User: An arginine on a helix, with a methionine right beside it, marks the site on this target, a NIPSNAP family protein from Desulfosarcina ovata. The binder is a nanobody, numbered sequentially along its chain.

Target: MITCYLRYVIDPYKIDQFEEYAKMWIPLVNKFEGTHHGYWLPYEGANNIAIALFSFPSLKAYEEYRMKIAQDEDCQKAFKFKEETRCIKSIERSFMKPLLE

Starting nanobody: EVQLVESGGGLVQPGGSLRLSCAASDYTFGIIAMGWYRQAPGKGREFVAAISSSGSILYADSVKGRFTISRDNSKNTVYLQMNSLRAEDTAVYYCAADIMRGSLDPYWGQGTQVTVSS

Structure prediction before any mutation:
Amino acid sequence: MITCYLRYVIDPYKIDQFEEYAKMWIPLVNKFEGTHHGYWLPYEGANNIAIALFSFPSLKAYEEYRMKIAQDEDCQKAFKFKEETRCIKSIERSFMKPLLE
Amino acid sequence: EVQLVESGGGLVQPGGSLRLSCAASDYTFGIIAMGWYRQAPGKGREFVAAISSSGSILYADSVKGRFTISRDNSKNTVYLQMNSLRAEDTAVYYCAADIMRGSLDPYWGQGTQVTVSS
């Protein structure tokens, strides 16, 4: 089991667009046998940082997911929405081991 | 920053073959997948094929059975063997790479022209 950690630097004037983008991905990650744990949005502190966590059984499963989403129509709509709104300035992706006990 | 260098494009007759190569260099972190996209004039960029570092392969339906993707992990080089080429395969072919750490957007090569005409 591995967890993908995404840290977004977002445009603080476009939080609503980022929320719409995030809502697209929760079911899309699950569609491709991932488990989306959710998004964490700005509340107190920095007004432009969001985090997402989702898990896959292995790095191989994540690699297959990345290839499949590149040609999936629903994922392409999400990519296009990101490009059109420019709500995200940068994304940092890291892989972590979960410790759940 | 990763750099992708493509080669192998050219002019070929219908039914002919070409082999494209793409070598990745200047990367700090592992490559998750490499692949090929193509763009015909007046059209959007279209997925062709991808191969992961573990050897998992995916093809667009339009090229299945005609194109073969492979990877030399020791050189981080991906190959696209294109057989039974048709006029509709005419496009600029772009190499793409997904890197383990960094942006979620793929890194792109400069592209190589493939032209299928008699």
């Amino acid at each position: 089991m591995i967890t993908c950690y995404l840290r977004y630097v977002i445009d603080p004037y476009k939080i609503d667009q980022f929320e719409e983008y995030a809502k697209m991905w929760i079911p899309l990650v699950n569609k491709f046998e991932g488990t989306h744990h959710g998004y964490w949005l700005p509340y107190e502190g920095a007004n432009n940082i969001a985090i997402a966590l989702f898990s896959f059984p292995s790095l191989k499963a994540y690699e297959e997911y990345r290839m499949k989403i590149a040609q999936d129509e629903d994922c392409q709509k999400a990519f296009k929405f990101k490009e059109e709104t420019r709500c995200i300035k940068s994304i940092e992706r890291s892989f972590m081991k979960p410790l759940l006990e | 920053e990763v750099q992708l260098v493509e080669s192998g494009g050219g002019l070929v007759q219908p039914g002919g073959s070409l082999r494209l190569s793409c070598a990745a260099s200047d990367y700090t972190f592992g490559i998750i997948a490499m692949g090929w996209y193509r763009q015909a004039p007046g059209k959007g960029r279209e997925f062709v094929a991808a191969i992961s570092s573990s050897g998992s392969i995916l093809y667009a339906d339009s090229v299945k059975g005609r194109f073969t993707i492979s990877r030399d992990n020791s050189k981080n080089t991906v190959y696209l063997q294109m057989n039974s080429l048709r006029a509709e395969d005419t496009a600029v072919y772009y190499c793409a790479a997904d890197i383990m750490r960094g942006s979620l957007d793929p890194y792109w090569g400069q592209g190589t022209q493939v032209t299928v005409s008699s």

Advisor: Those are the target's Arg66 and Met67, in a site made of helices and neighboring strands. All structures and outcomes here are computed, so real binding may differ. Each candidate is compared with the incumbent, the best design so far.

User: Hypothetically, would Ser56 to Met in CDR2 make the binder worse or better?

Advisor: Neither, by prediction, so the incumbent stays. Serine hydrogen-bonds to the target's Glu64. Methionine gives up that bond but lies against Glu64, Met67 and Lys68, while the binder's Gly102 gains a backbone bond to the target's Arg93. The gains and loss seem to cancel.

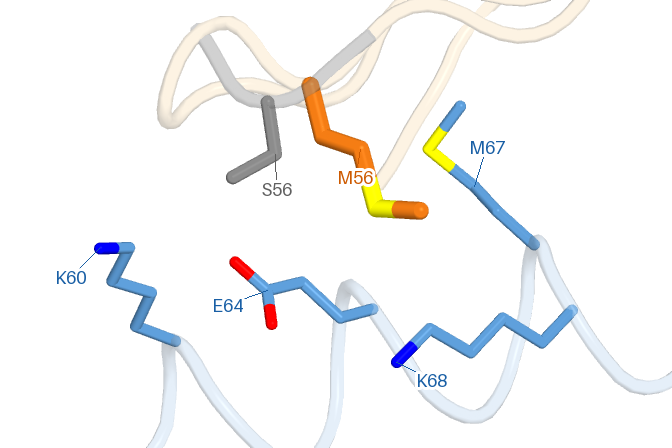
Ser56 to Met near the target's Glu64, Met67 and Lys68, with the old side chain gray, the new one orange and target residues blue. In every panel, a dashed line is a polar contact in that particular model; the text follows the consensus of the predictions, so the two can differ.

User: Can you tell me whether Ser54 to Asp, also in CDR2, improves or worsens binding?

Advisor: It is predicted to worsen it. Serine hydrogen-bonds to the target's Glu63, whereas the candidate has no reliable placement. Putting one carboxylate beside another probably causes repulsion.

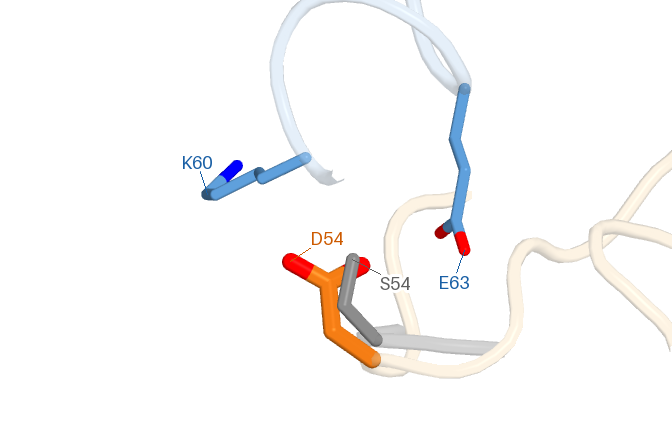
Ser54 to Asp, with the target's Lys60 and Glu63.

User: Sort Met100 to Tyr in CDR3 into one of three bins: stronger, weaker or no change.

Advisor: A stronger predicted binder, and the new incumbent. Methionine rests on the target's Leu59 and Phe95 and bonds through its backbone to Arg93. Tyrosine loses that bond but keeps both nonpolar contacts, and it adds packing and a hydrogen bond with Glu63. A ring with a hydroxyl seems suited to this greasy patch with an acidic edge. The binder's Ile32 also gains contact with the target's Arg66.

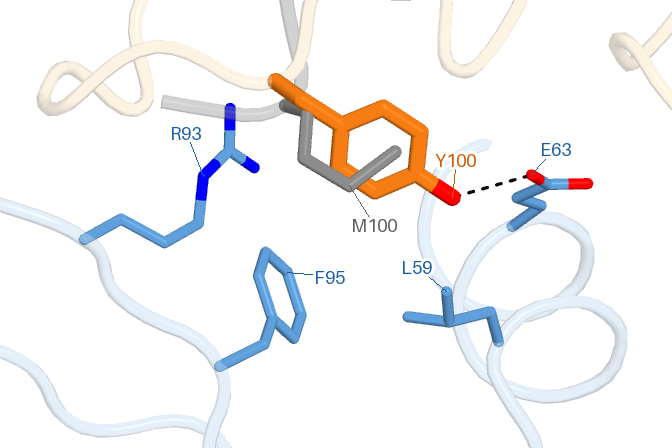
Met100 to Tyr, with the target's Leu59, Glu63, Arg93 and Phe95.

User: Does Asp98 to Asn in CDR3 help or hurt?

Advisor: It hurts badly in the predictions. Aspartate forms salt bridges with the target's Arg66 and Arg93, and with asparagine no dependable complex emerges. The two side chains are similar in shape, so the missing charge is the likely cause.

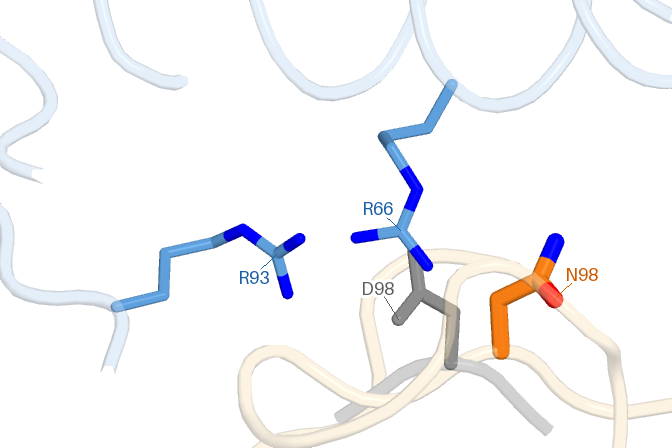
Asp98 to Asn, with the target's Arg66 and Arg93.

User: Can Ile99 to Leu, next along the loop, be regarded as beneficial?

Advisor: No, it is expected to be inconsequential, and Ile99 stays. Both residues hydrogen-bond to the target's Arg93 through the backbone, which a side-chain swap can leave intact.

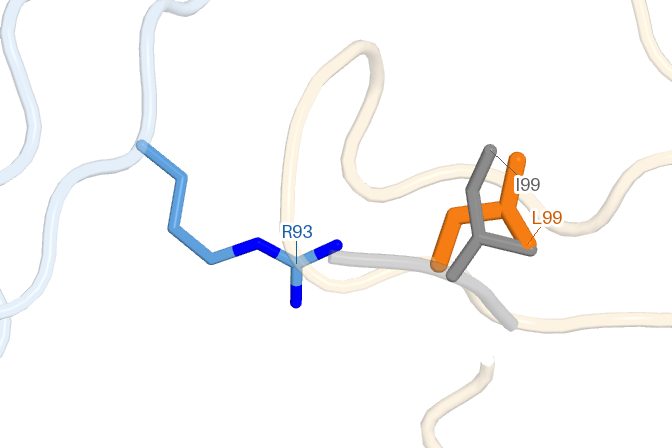
Ile99 to Leu, with the target's Arg93.

User: Determine whether Ser53 to Gly in CDR2 retains, exceeds or falls short of the incumbent's binding.

Advisor: It falls far short, as modelled. Serine hydrogen-bonds to the target's Glu63, and the glycine candidate has no trustworthy pose. Losing the hydroxyl or loosening the loop may be more than this particular design can absorb.

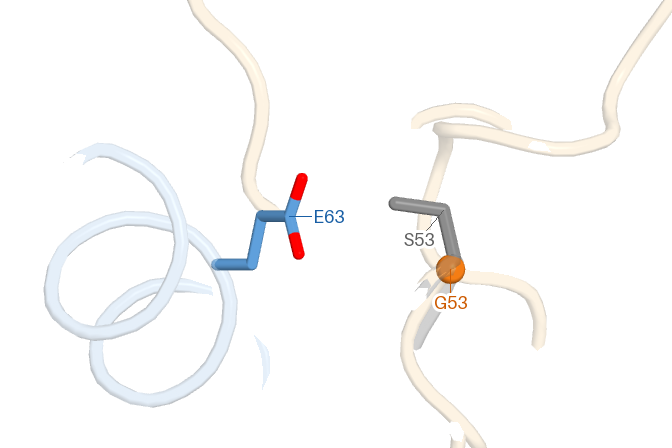
Ser53 to Gly, laid onto the earlier design's pose, with the target's Glu63.

User: Would Tyr100 to Val make the binder worse or better?

Advisor: Much worse, by prediction. Tyrosine spans the target's Leu59, Glu63 and Phe95, while valine leaves the binding pose uncertain. It is probably too short to cover the patch that both methionine and tyrosine reach.

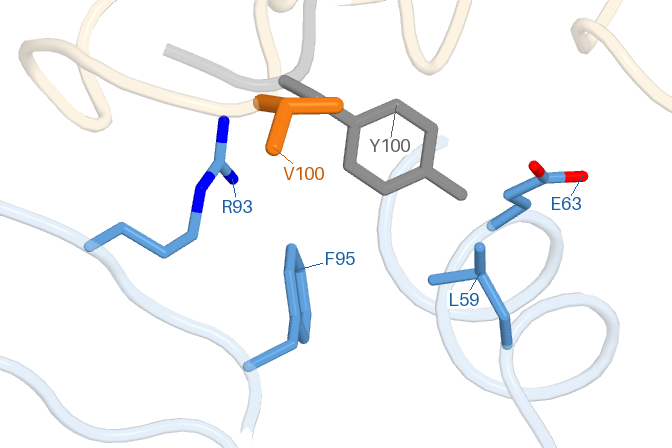
Tyr100 to Val, with the target's Leu59, Glu63, Arg93 and Phe95.

User: Does Ser56 to Asp improve or worsen binding?

Advisor: It worsens computed binding. Aspartate gains a salt bridge to the target's Lys60, and the binder's Ile32 picks up the target's Tyr62. But serine's hydrogen bond to Glu64 gives way to two negative charges close together. Since methionine loses that bond without penalty, repulsion is the likelier explanation.

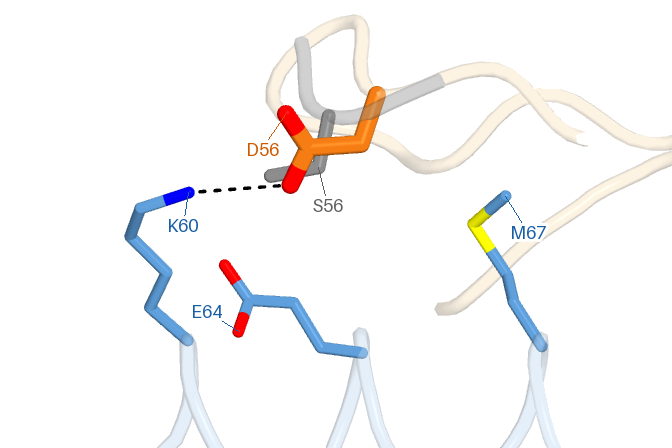
Ser56 to Asp, with the target's Lys60, Glu64 and Met67.

User: Where does Ala33 to Phe in CDR1 belong: stronger, weaker or no change?

Advisor: Stronger, according to the predictions, so it joins Tyr100 in the incumbent. Alanine touches only the target's Met67, while phenylalanine lies against both Met67 and Arg66. Aromatic rings pair well with methionine and arginine, and this one plausibly fills space that alanine leaves empty.

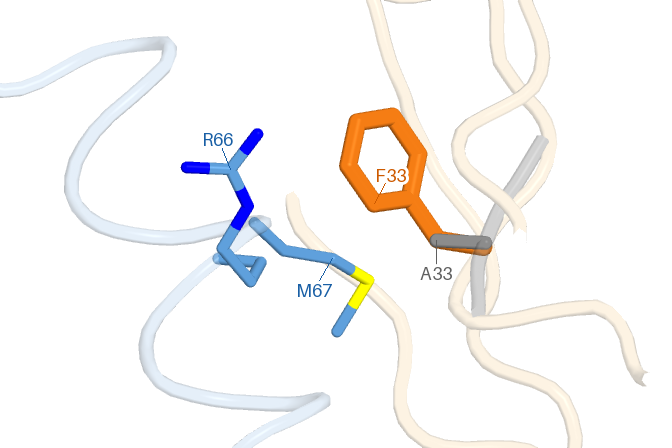
Ala33 to Phe, with the target's Arg66 and Met67.

User: With Phe33 in place, does Asp98 to Asn help or hurt?

Advisor: It hurts predicted binding, though less severely than before. Both salt bridges vanish, and asparagine only grazes the target's Arg66.

The surroundings shift too. The binder's Tyr100, Gly102 and Leu104 gain contacts with the target's Tyr62, Arg93 and Arg66, respectively, while its Phe47, Ile99 and Leu104 lose those with the target's Ala70, Arg93 and Leu6. The rearrangement apparently cannot replace the charge, and Asp98 stays.

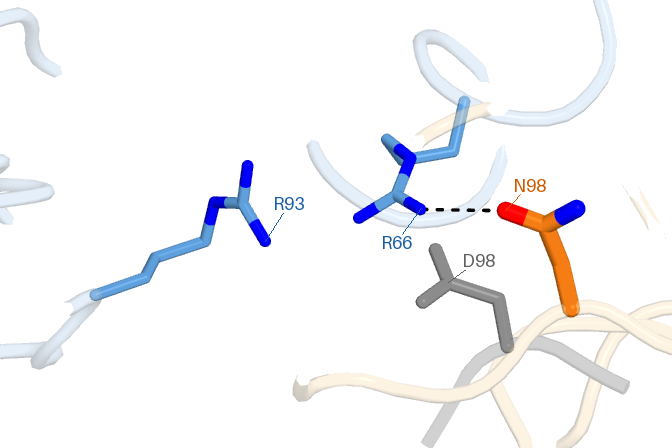
Asp98 to Asn in the Phe33 design, with the target's Arg66 and Arg93.

User: Can Ile32 to Asp in CDR1 be considered beneficial?

Advisor: No, it is predicted to be highly detrimental. Isoleucine nestles against the target's Glu63 and Arg66, and the aspartate candidate cannot be placed with confidence. Despite the nearby arginine, trading nonpolar bulk for a charge beside Glu63 is probably costly.

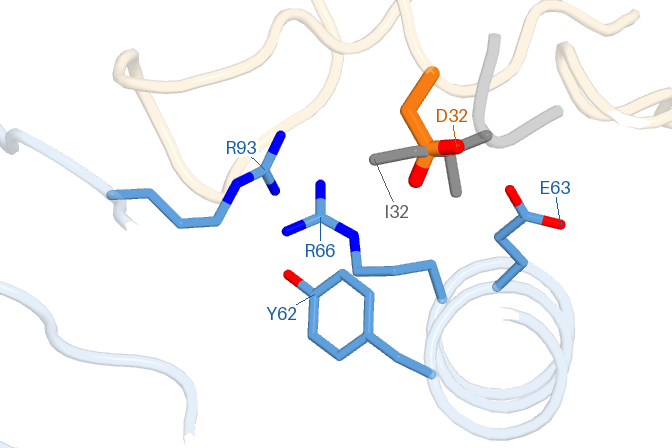
Ile32 to Asp, with the target's Tyr62, Glu63, Arg66 and Arg93.

User: Does Leu58 to Phe in CDR2 retain, exceed or fall short of the incumbent's binding?

Advisor: It falls short in the modelling. Leucine contacts the target's Met67, Lys68 and Gln71, while phenylalanine keeps only the first two. The flat, rigid ring may follow this stretch of helix less well.

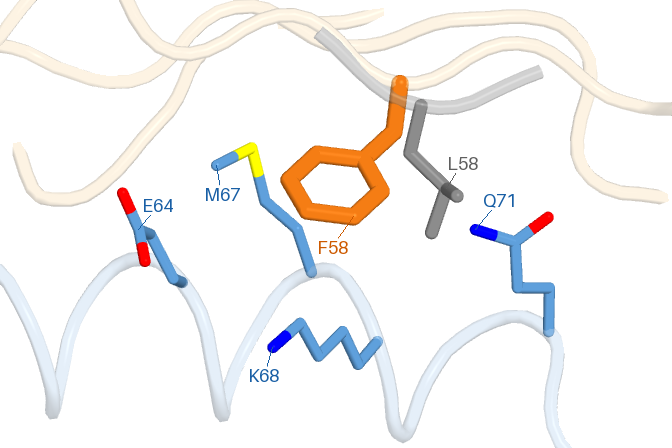
Leu58 to Phe, with the target's Glu64, Met67, Lys68 and Gln71.

User: Hypothetically, would Ser53 to Gly make the present incumbent worse or better?

Advisor: Better this time, by prediction, and the edit is carried forward. Glycine loses serine's hydrogen bond and scarcely reaches the target's Glu63. However, the binder's Ser54 gains backbone and side-chain hydrogen bonds to that glutamate, and its Ile32 gains contact with the target's Tyr62.

The only sequence difference from the earlier attempt is Phe33. Perhaps that ring steadies the complex enough for a more flexible CDR2 to settle around Glu63.

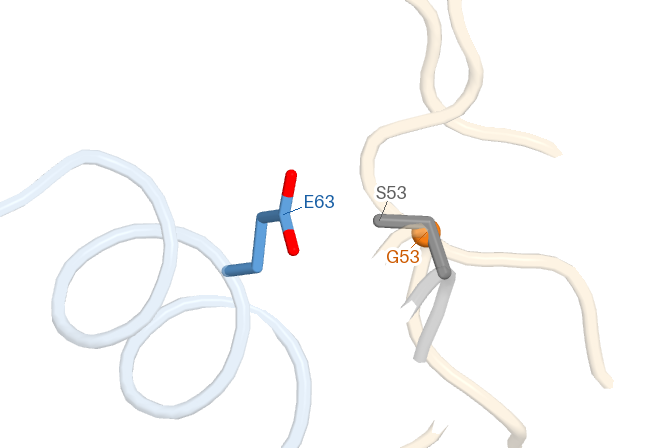
Ser53 to Gly in the Phe33 design, with the target's Glu63.

User: Can you tell me whether Ile99 to Val improves or worsens binding?

Advisor: Neither; it looks neutral in the predictions, so the incumbent stands. The backbone bond to the target's Arg93 persists, as with leucine, suggesting that this side chain contributes little.

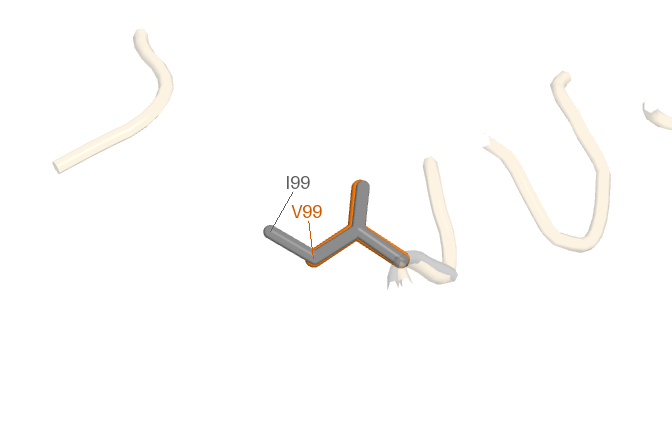
Ile99 to Val, with no target residue close enough to be drawn.

User: Sort Ile32 to Leu: stronger, weaker or no change.

Advisor: A much weaker predicted binder. Isoleucine touches the target's Tyr62, Glu63 and Arg66, and leucine loses Arg66. That alone hardly explains so large a drop, though isoleucine's branching near the backbone may matter for fit or loop shape.

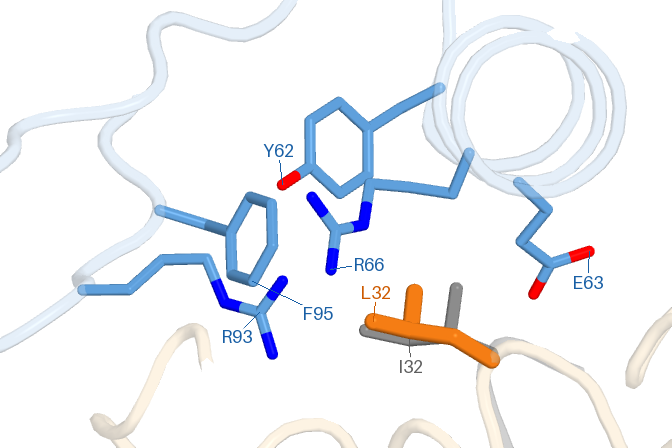
Ile32 to Leu, with the target's Tyr62, Glu63, Arg66, Arg93 and Phe95.

User: Does Leu104 to Tyr in CDR3 help or hurt?

Advisor: It helps predicted binding, and the candidate becomes the incumbent. Like leucine, tyrosine sits against the target's Leu6, Arg66, Ile91 and Arg93 and bonds to Arg66 through its backbone. It adds a side-chain hydrogen bond to Arg66, which may outweigh the contact lost between the binder's framework Phe47 and the target's Ala70.

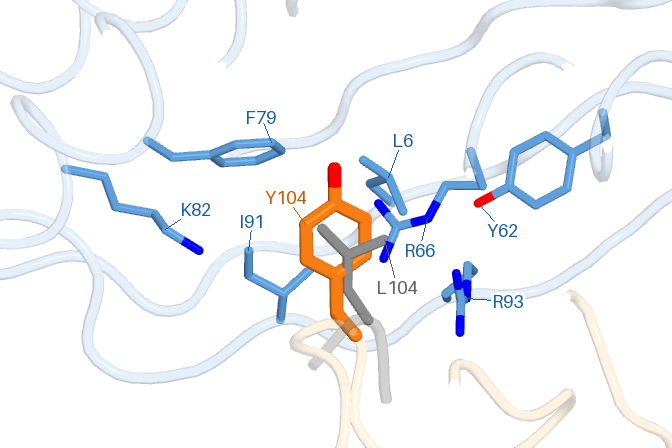
Leu104 to Tyr, with the target's Leu6, Tyr62, Arg66, Phe79, Lys82, Ile91 and Arg93.

User: Which design is best overall?

Advisor: The one combining Ala33 to Phe, Ser53 to Gly, Met100 to Tyr and Leu104 to Tyr. It is predicted to bind far better than the starting nanobody, with a confidently modelled interface.

Final nanobody: EVQLVESGGGLVQPGGSLRLSCAASDYTFGIIFMGWYRQAPGKGREFVAAISGSGSILYADSVKGRFTISRDNSKNTVYLQMNSLRAEDTAVYYCAADIYRGSYDPYWGQGTQVTVSS

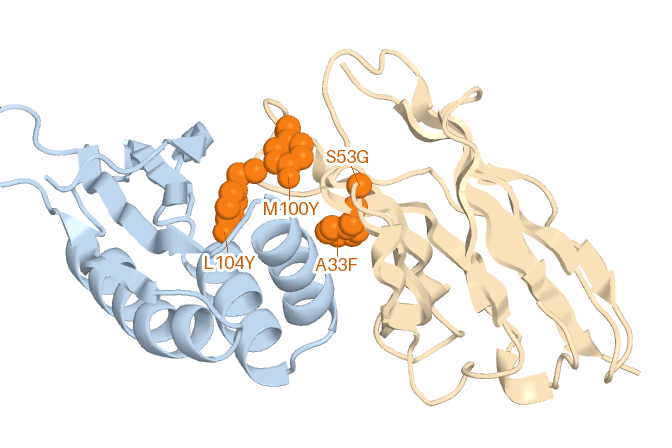
The final complex, with the target pale blue, the binder pale orange and the side chains that differ from the start as orange spheres.

User: What does this target want from a binder?

Advisor: The predictions favor a negative charge at binder position 98, pairing with the target's Arg66 and Arg93, and aromatic rings around it. Phe33 covers the target's Arg66 and Met67, Tyr100 spans Leu59 and Phe95 while bonding to Glu63, and Tyr104 rests on the strands while bonding to Arg66.

Shape appears to matter at binder positions 32 and 58, where isoleucine and leucine, respectively, are preferred. Serines at 54 and 56 suit the target's Glu63 and Glu64, although 56 also accepts methionine. Glycine at 53 is favored only once Phe33 is present, and position 99 tolerates all three branched aliphatic residues.

The predictions argue against neutralizing Asp98, shrinking Tyr100 to valine, putting leucine at 32 or phenylalanine at 58, and placing aspartate at 32, 54 or 56, close to the target's glutamates.